Mutations in a nanobody against an alphaproteobacterial acylphosphatase

The target is acylphosphatase from Alphaproteobacteria.

Target sequence: MSVRVIVRGHVQGVGFRAWTAATARSYQLSGWVRNRSDGTVEAIFHGDKDDVSAMLEACEDGPLAARVQAIDTETIDSGQIEPGFRQKPTLMTA

Starting nanobody, numbered sequentially rather than by an antibody scheme: DVQLVESGGGLVQPGGSLRLSCAASESIDGIHIMAWYRQGPGEQRELVAVIFRGGRQYYADSVKGRFTISRDNAKNMVYLLMSNLRPEDTAVYYCNRLNREPWGQGTQVTVSS

This is the structural model for those sequences.
């Protein structure tokens, strides 16, 4: 199962990306996480359906300093998602 | 800031049972996620079980059907009931709010004949 996630709220500058990577690896998920210049955090989670679901629930909480207000989730085709979980550079949005 | 203290570890025979306890310094009613991790000799810390505020549970494949996580909000306690223990379950077990610093000292579980 593969999902794209957009996390909205006070979620940048609070360790969200590092927390996401560590937690996704704990669930043995593949994918990546990055900041977007619009203030959101974007992630891809790929793996077992139950593990992805658990990761999505964890994102509602996030790291201690985060304040998650909304999470937009979209199921996607897995495509070519490399094994492992990475942090990517900030996406500059227009 | 909530302090978490693990206890209940010990030496058990293969096939045995143990209940680990996690005592919180403050109310856990408002804590969405509580988890157990373990770390074997020379290995990385791995997720074992999670319990969410609504009572949903998650288990790593290696422990499904043998371990049960629970929480008692009235006592500010989280438990890990381990049954049918195997030598590969030997590890230091940690209670955490899901990858949040700091980590406690853990409690040692040793499964050996």
């Amino acid at each position: 199962m593969s999902v794209r996630v957009i996390v909205r709220g006070h979620v940048q500058g609070v360790g969200f990306r590092a927390w996401t990577a560590a937690t996704a690896r704990s669930y043995q998920l593949s994918g990546w996480v990055r900041n977007r210049s619009d203030g959101t955090v974007e992630a891809i989670f790929h793996g077992d359906k139950d593990d992805v679901s658990a990761m999505l629930e964890a994102c509602e909480d996030g790291p201690l300093a985060a304040r998650v207000q909304a999470i937009d989730t979209e199921t996607i085709d897995s495509g070519q998602i490399e094994p492992g979980f990475r942090q990517k550079p900030t996406l500059m949005t227009a | 800031d909530v302090q978490l203290v693990e206890s209940g570890g010990g030496l058990v025979q293969p096939g045995g049972s143990l209940r680990l306890s996690c005592a919180a310094s403050e109310s856990i009613d408002g804590i969405h996620i509580m988890a157990w991790y373990r770390q074997g000799p020379g290995e990385q810390r791995e997720l074992v079980a999670v319990i969410f505020r609504g009572g949903r549970q998650y288990y790593a494949d290696s422990v499904k059907g043998r371990f049960t996580i629970s929480r008692d909000n009235a006592k500010n306690m989280v438990y890990l009931l381990m049954s049918n223990l195997r030598p590969e379950d030997t590890a230091v077990y940690y209670c955490n709010r899901l990858n949040r610093e700091p980590w406690g000292q853990g409690t040692q579980v040793t499964v050996s004949s």

Nothing here was measured in a lab; the structures and the effect of each mutation are computed predictions.

The first mutant, Phe52Tyr/Tyr58Phe in CDR2, gives a large predicted loss against the starting design, which remains the template. In that template, Phe52 rests on the target's Ala54 and Glu57, while Tyr58 lies against the target's Tyr27, Asp51 and Ala54 and hydrogen-bonds to Asp51. The mutations add a hydroxyl to one ring and take it from the other. The model cannot place the mutant reliably, and either change could be responsible.

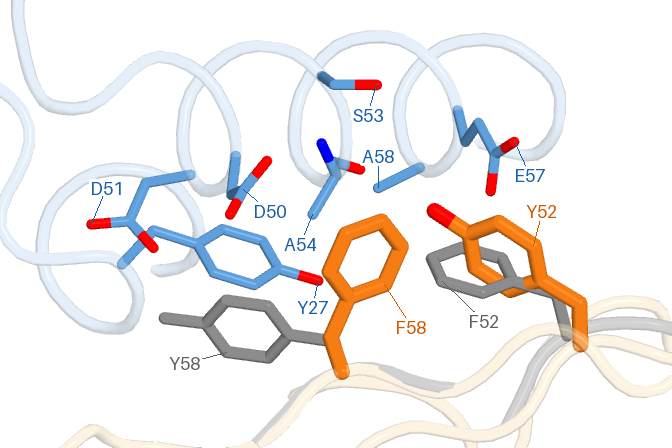
Phe52Tyr/Tyr58Phe laid onto the template's pose near target Tyr27, Asp51, Ala54 and Glu57, with old side chains gray, new ones orange and target residues blue. Only one of the repeated predictions is pictured each time, with dashes for its possible hydrogen bonds; the description keeps to bonds found in a majority of the models.

With Leu98Met in CDR3, predicted affinity rises, and this mutant becomes the template. Leucine touches the target's Thr23 and makes a backbone hydrogen bond to its Trp19. Methionine keeps both and also reaches the target's Tyr27, plausibly because it is longer and more flexible. The binder's Arg56 also gains a hydrogen bond to the backbone of target Asp50.

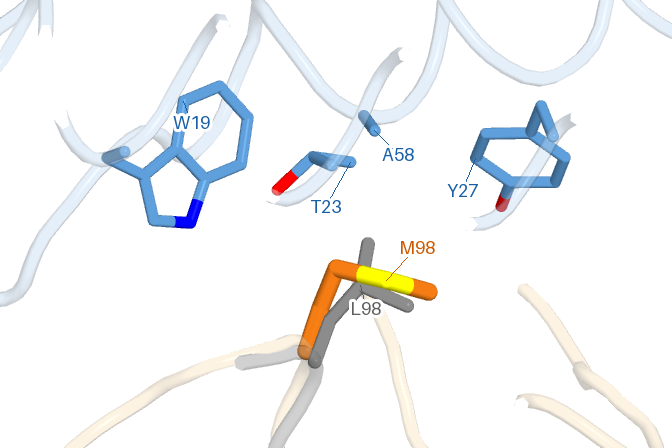
Leu98Met with target Trp19, Thr23, Tyr27 and Ala58.

Tyr58Lys ranks far lower than the template and is dropped. Lysine could in principle pair with the target's Asp51, but it has no flat ring to lay against target Tyr27 and Ala54. No dependable pose emerges, which suggests that a complementary charge cannot stand in for the tyrosine.

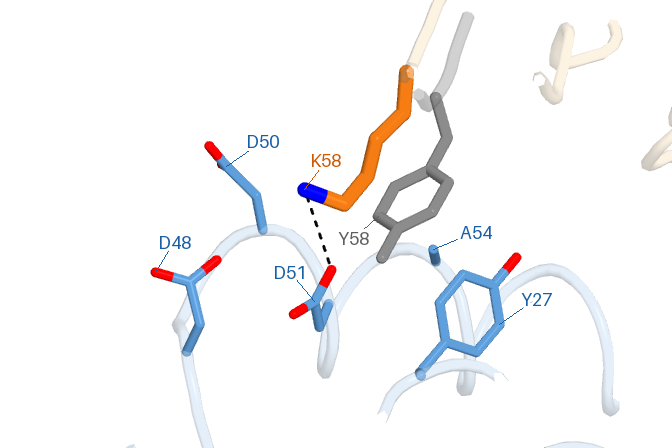
Tyr58Lys with target Tyr27, Asp50, Asp51 and Ala54.

Phe52Arg is computed to be strongly unfavorable and is set aside. Although the target's Glu57 is a possible partner for arginine, the mutation removes the nonpolar ring covering that residue and target Ala54. The complex is too uncertain to show new contacts, so lost packing is only a likely explanation.

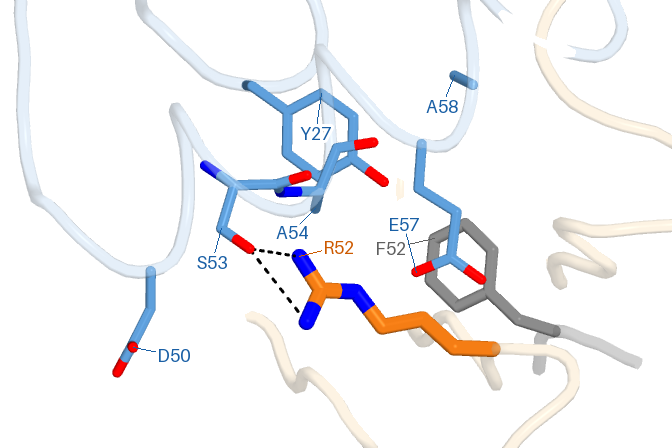
Phe52Arg with target Ala54, Glu57 and Ala58.

Arg100Asn in CDR3 brings a predicted gain and joins Met98 in the template. Arginine sits against Leu64 in a target loop and hydrogen-bonds to the backbone of Gly62. Asparagine stays against Leu64 and bonds to that residue's backbone instead. A short, neutral amide may fit the loop's exposed backbone better than a long, charged side chain.

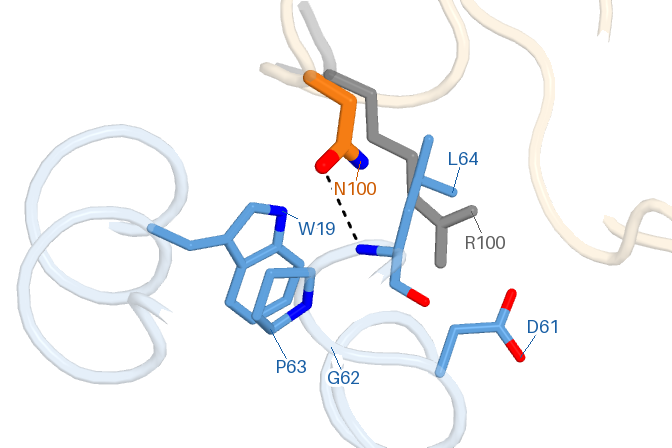
Arg100Asn with target Gly62, Pro63 and Leu64.

Predicted affinity falls sharply with Tyr58Val, so the template stands. Valine only grazes the target's Tyr27, Asp51 and Ala54, and cannot hydrogen-bond to Asp51; it appears too short to fill the site. Elsewhere, the binder's Arg56 leaves target Ala54, and its Asn99 loses a hydrogen bond to the backbone of target Ala22.

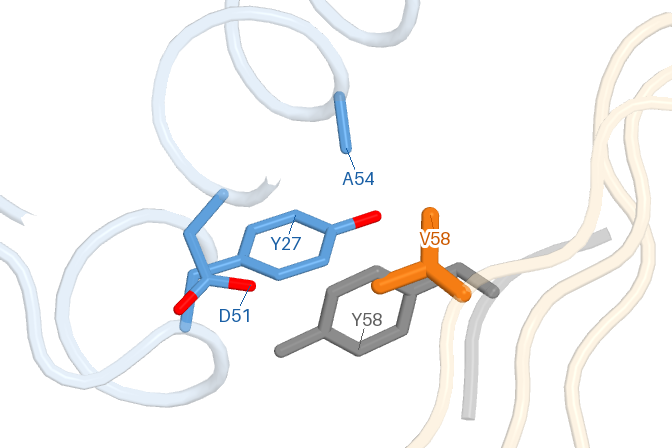
Tyr58Val with target Tyr27, Asp51 and Ala54.

The calculation strongly disfavors Phe52His, which is not kept. Histidine still contacts the target's Ala54 and Glu57 and adds a hydrogen bond to Glu57, while the binder's His32 and Ile33 gain backbone hydrogen bonds to target Asp61. However, the binder's Arg56 loses its hydrogen bond to target Ser53 and its packing on Ser53 and Ala54. The smaller, more polar ring may support this neighbor less well, at a cost the new bonds do not repay.

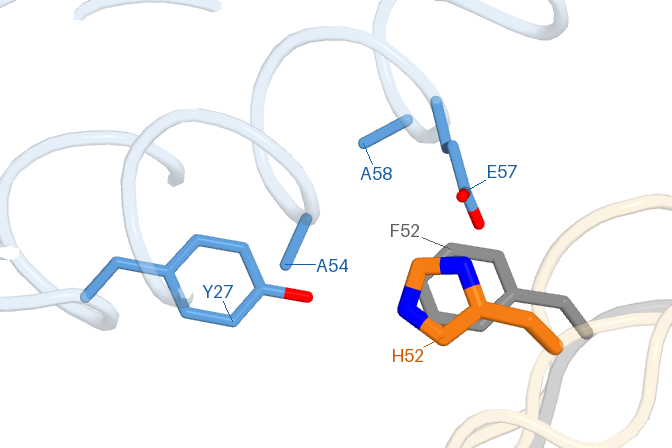
Phe52His with target Ala54, Glu57 and Ala58.

Asn100Ser produces a large predicted loss, and Asn100 stays. Serine remains in contact with the target's Leu64 but does not hydrogen-bond to its backbone. Its hydroxyl probably falls short of where the amide reaches, so being small and polar seems insufficient here.

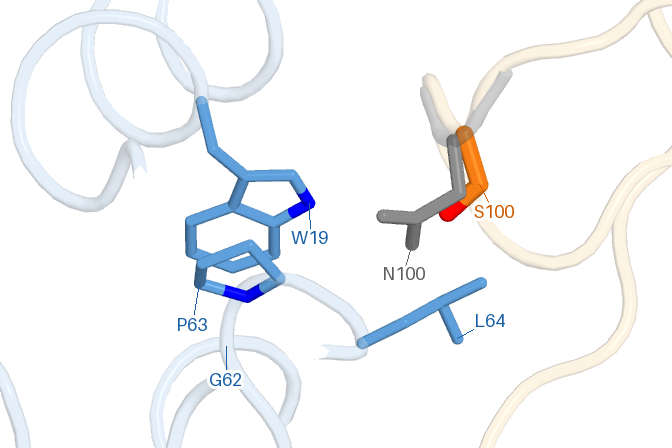
Asn100Ser with target Gly62, Pro63 and Leu64.

Tyr58Thr ranks lower than the template, though less severely than the earlier substitutions here, and is dropped. Threonine touches and hydrogen-bonds to the target's Tyr27, which may soften the loss, but gives up target Asp51 and Ala54. The binder's Phe52 gains contact with target Ala58, while its Arg56 loses a hydrogen bond to target Ser53 and its Asn99 lets go of target Ala22.

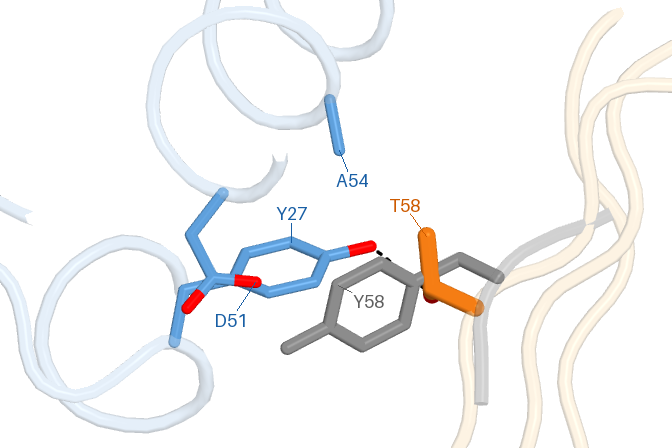
Tyr58Thr with target Tyr27, Asp51 and Ala54.

Arg97Ser in CDR3 is computed to be highly unfavorable, leaving the template unchanged. Arginine lies against the target's Leu64, which serine hardly reaches. The binder also loses the contact of Arg56 with target Ala54 and the hydrogen bond from Asn99 to the backbone of target Ala22. Arg97 may therefore help shape CDR3 as well as touch the target.

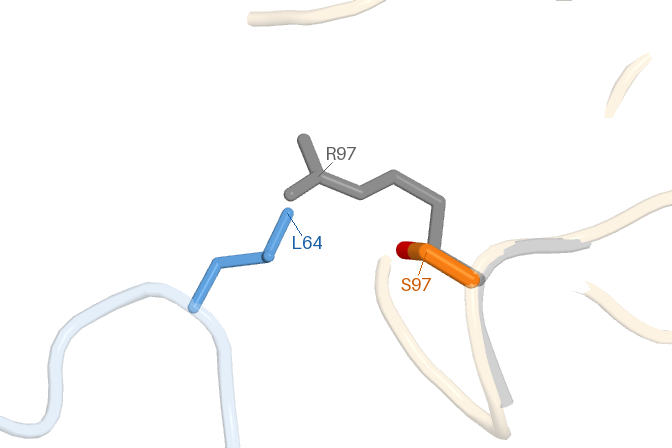
Arg97Ser with target Leu64.

For Tyr58Met, predicted affinity falls steeply, and the tyrosine is retained. Methionine preserves contact with the target's Tyr27 and Ala54 but has none with Asp51, so nonpolar packing alone seems inadequate. The binder's Arg56 also stops packing against target Ser53, and its Asn99 loses a hydrogen bond to target Thr23.

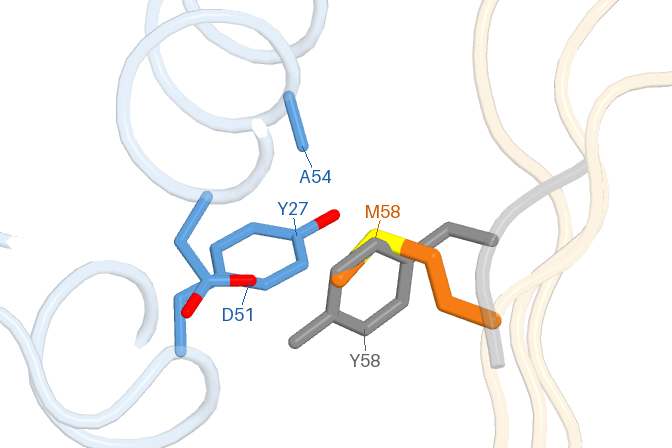
Tyr58Met with target Tyr27, Asp51 and Ala54.

The double mutant Phe52Arg/Asn100Tyr ranks far lower and is discarded. It replaces both the ring on target Ala54 and Glu57 and the amide bonded to target Leu64, and the model finds no convincing arrangement. Phe52Arg already had that effect alone, so little can be concluded about tyrosine at position 100.

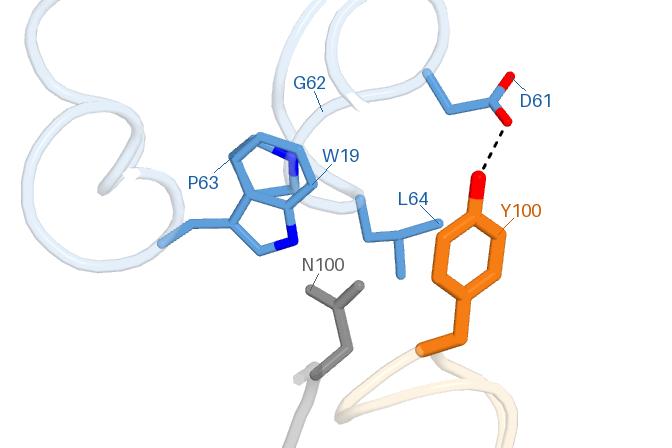
Asn100Tyr with target Gly62, Pro63 and Leu64.

Ile33Asn/Gly54Arg, spanning CDR1 and CDR2, is favored by the calculation and becomes the template, carrying Met98 and Asn100 with it. The binder's Ile33 lay against the target's Ala58 and Asp61, whereas Asn33 hydrogen-bonds to Asp61. Its Gly54 had no consistent partner, whereas Arg54 forms a salt bridge with target Glu60. The neighboring binder residue Arg53 now packs against Asp61 and forms a salt bridge with it, and Phe52 extends onto target Ala58. In exchange, the binder's His32 leaves Asp61, and its Met98 leaves target Thr23 and Tyr27. Polar and basic groups plausibly suit this acidic end of the helix, but neither mutation was tested alone, so the gain belongs to the pair.

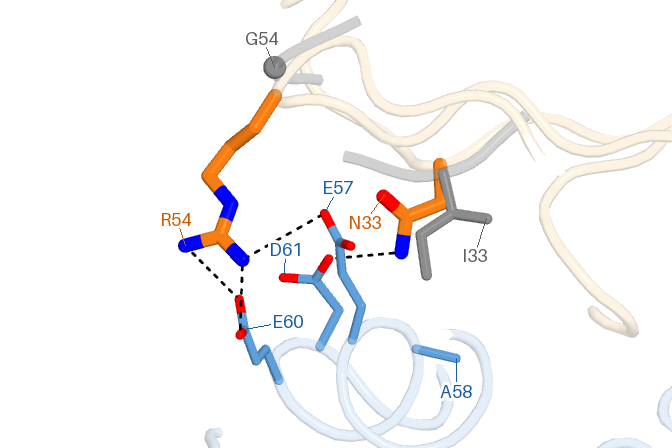
Ile33Asn/Gly54Arg with target Glu57, Ala58, Glu60 and Asp61.

Phe52Leu gives a large predicted loss and is not adopted. Leucine keeps the target's Ala54 and Glu57 but misses Ala58. The binder's Arg53 stops packing on target Asp61, and its Arg56 loses packing on Glu57 and a hydrogen bond to the backbone of target Ser53. New contacts from binder Arg97 to target Leu64 and from Met98 to target Tyr27 do not compensate. The site seems to need the broad phenyl ring, beyond simple hydrophobicity.

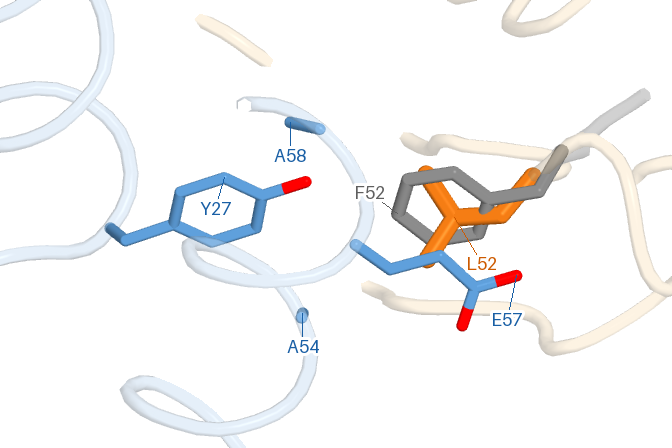
Phe52Leu with target Ala54, Glu57 and Ala58.

Phe52Leu/Asn100Arg is also strongly disfavored by the calculation, and the template holds. Besides the ring, it removes the asparagine that contacts target Pro63 and Leu64 and bonds to the Leu64 backbone. Phe52Leu alone still had a defined pose and this mutant has none, which is consistent with the earlier preference for asparagine over arginine.

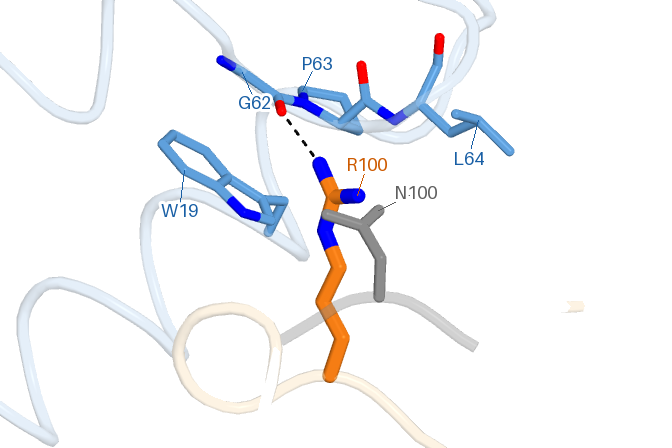
Asn100Arg with target Gly62, Pro63 and Leu64.

With Tyr58Leu, predicted affinity falls a long way, and the mutation is dropped. Like methionine, leucine touches the target's Tyr27 and Ala54 but offers nothing to Asp51. The binder's Asn33 gains a backbone hydrogen bond to target Asp61, while its Arg53 loses packing there and its Arg56 loosens from target Ser53 and Glu57. Tyrosine's combination of ring and hydroxyl again appears to matter.

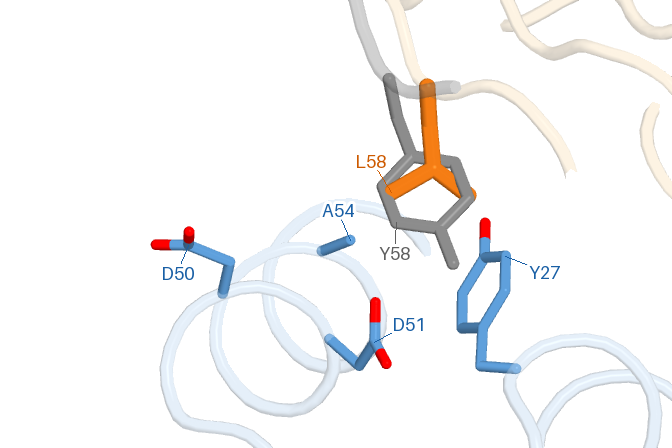
Tyr58Leu with target Tyr27, Asp51 and Ala54.

The best design overall is Ile33Asn/Gly54Arg/Leu98Met/Arg100Asn. It ranks far higher than the starting nanobody, and its interface is predicted with confidence.

Final sequence: DVQLVESGGGLVQPGGSLRLSCAASESIDGIHNMAWYRQGPGEQRELVAVIFRRGRQYYADSVKGRFTISRDNAKNMVYLLMSNLRPEDTAVYYCNRMNNEPWGQGTQVTVSS

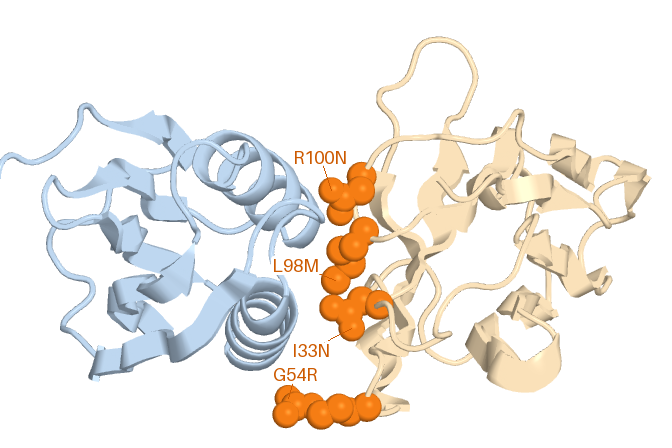
The whole final complex, with the target pale blue, the binder pale orange and side chains that differ from the start as orange spheres.

The predictions favor a binder with two aromatic anchors in CDR2. Position 58 wants tyrosine, to cover the target's Tyr27 and Ala54 while hydrogen-bonding to Asp51. Position 52 wants phenylalanine, over the target's Ala54, Glu57 and Ala58. Every single substitution tried at either position is computed to be unfavorable, so avoid aliphatic, polar or charged replacements, even where they offer a new hydrogen bond.

Around these anchors, the calculation favors basic and polar side chains facing the target's acidic helix: binder Arg56 on Glu57, Arg54 on Glu60, and Arg53 and Asn33 on Asp61. Asn33 and Arg54 are supported only as a pair. Arg53 and Arg56 were never varied, nor were the binder's Leu47, on target Ser26 and Tyr27, and Asn99, bonded to target Thr23, so their roles rest on modelled contacts alone.

In CDR3, the predictions prefer methionine to leucine at 98, where it keeps the backbone bond to target Trp19 and finally rests on target Ala58. They prefer asparagine at 100, reaching the backbone of target Leu64, to either serine or arginine. Avoid shortening Arg97 to serine, even though it makes no steady target contact in the final model.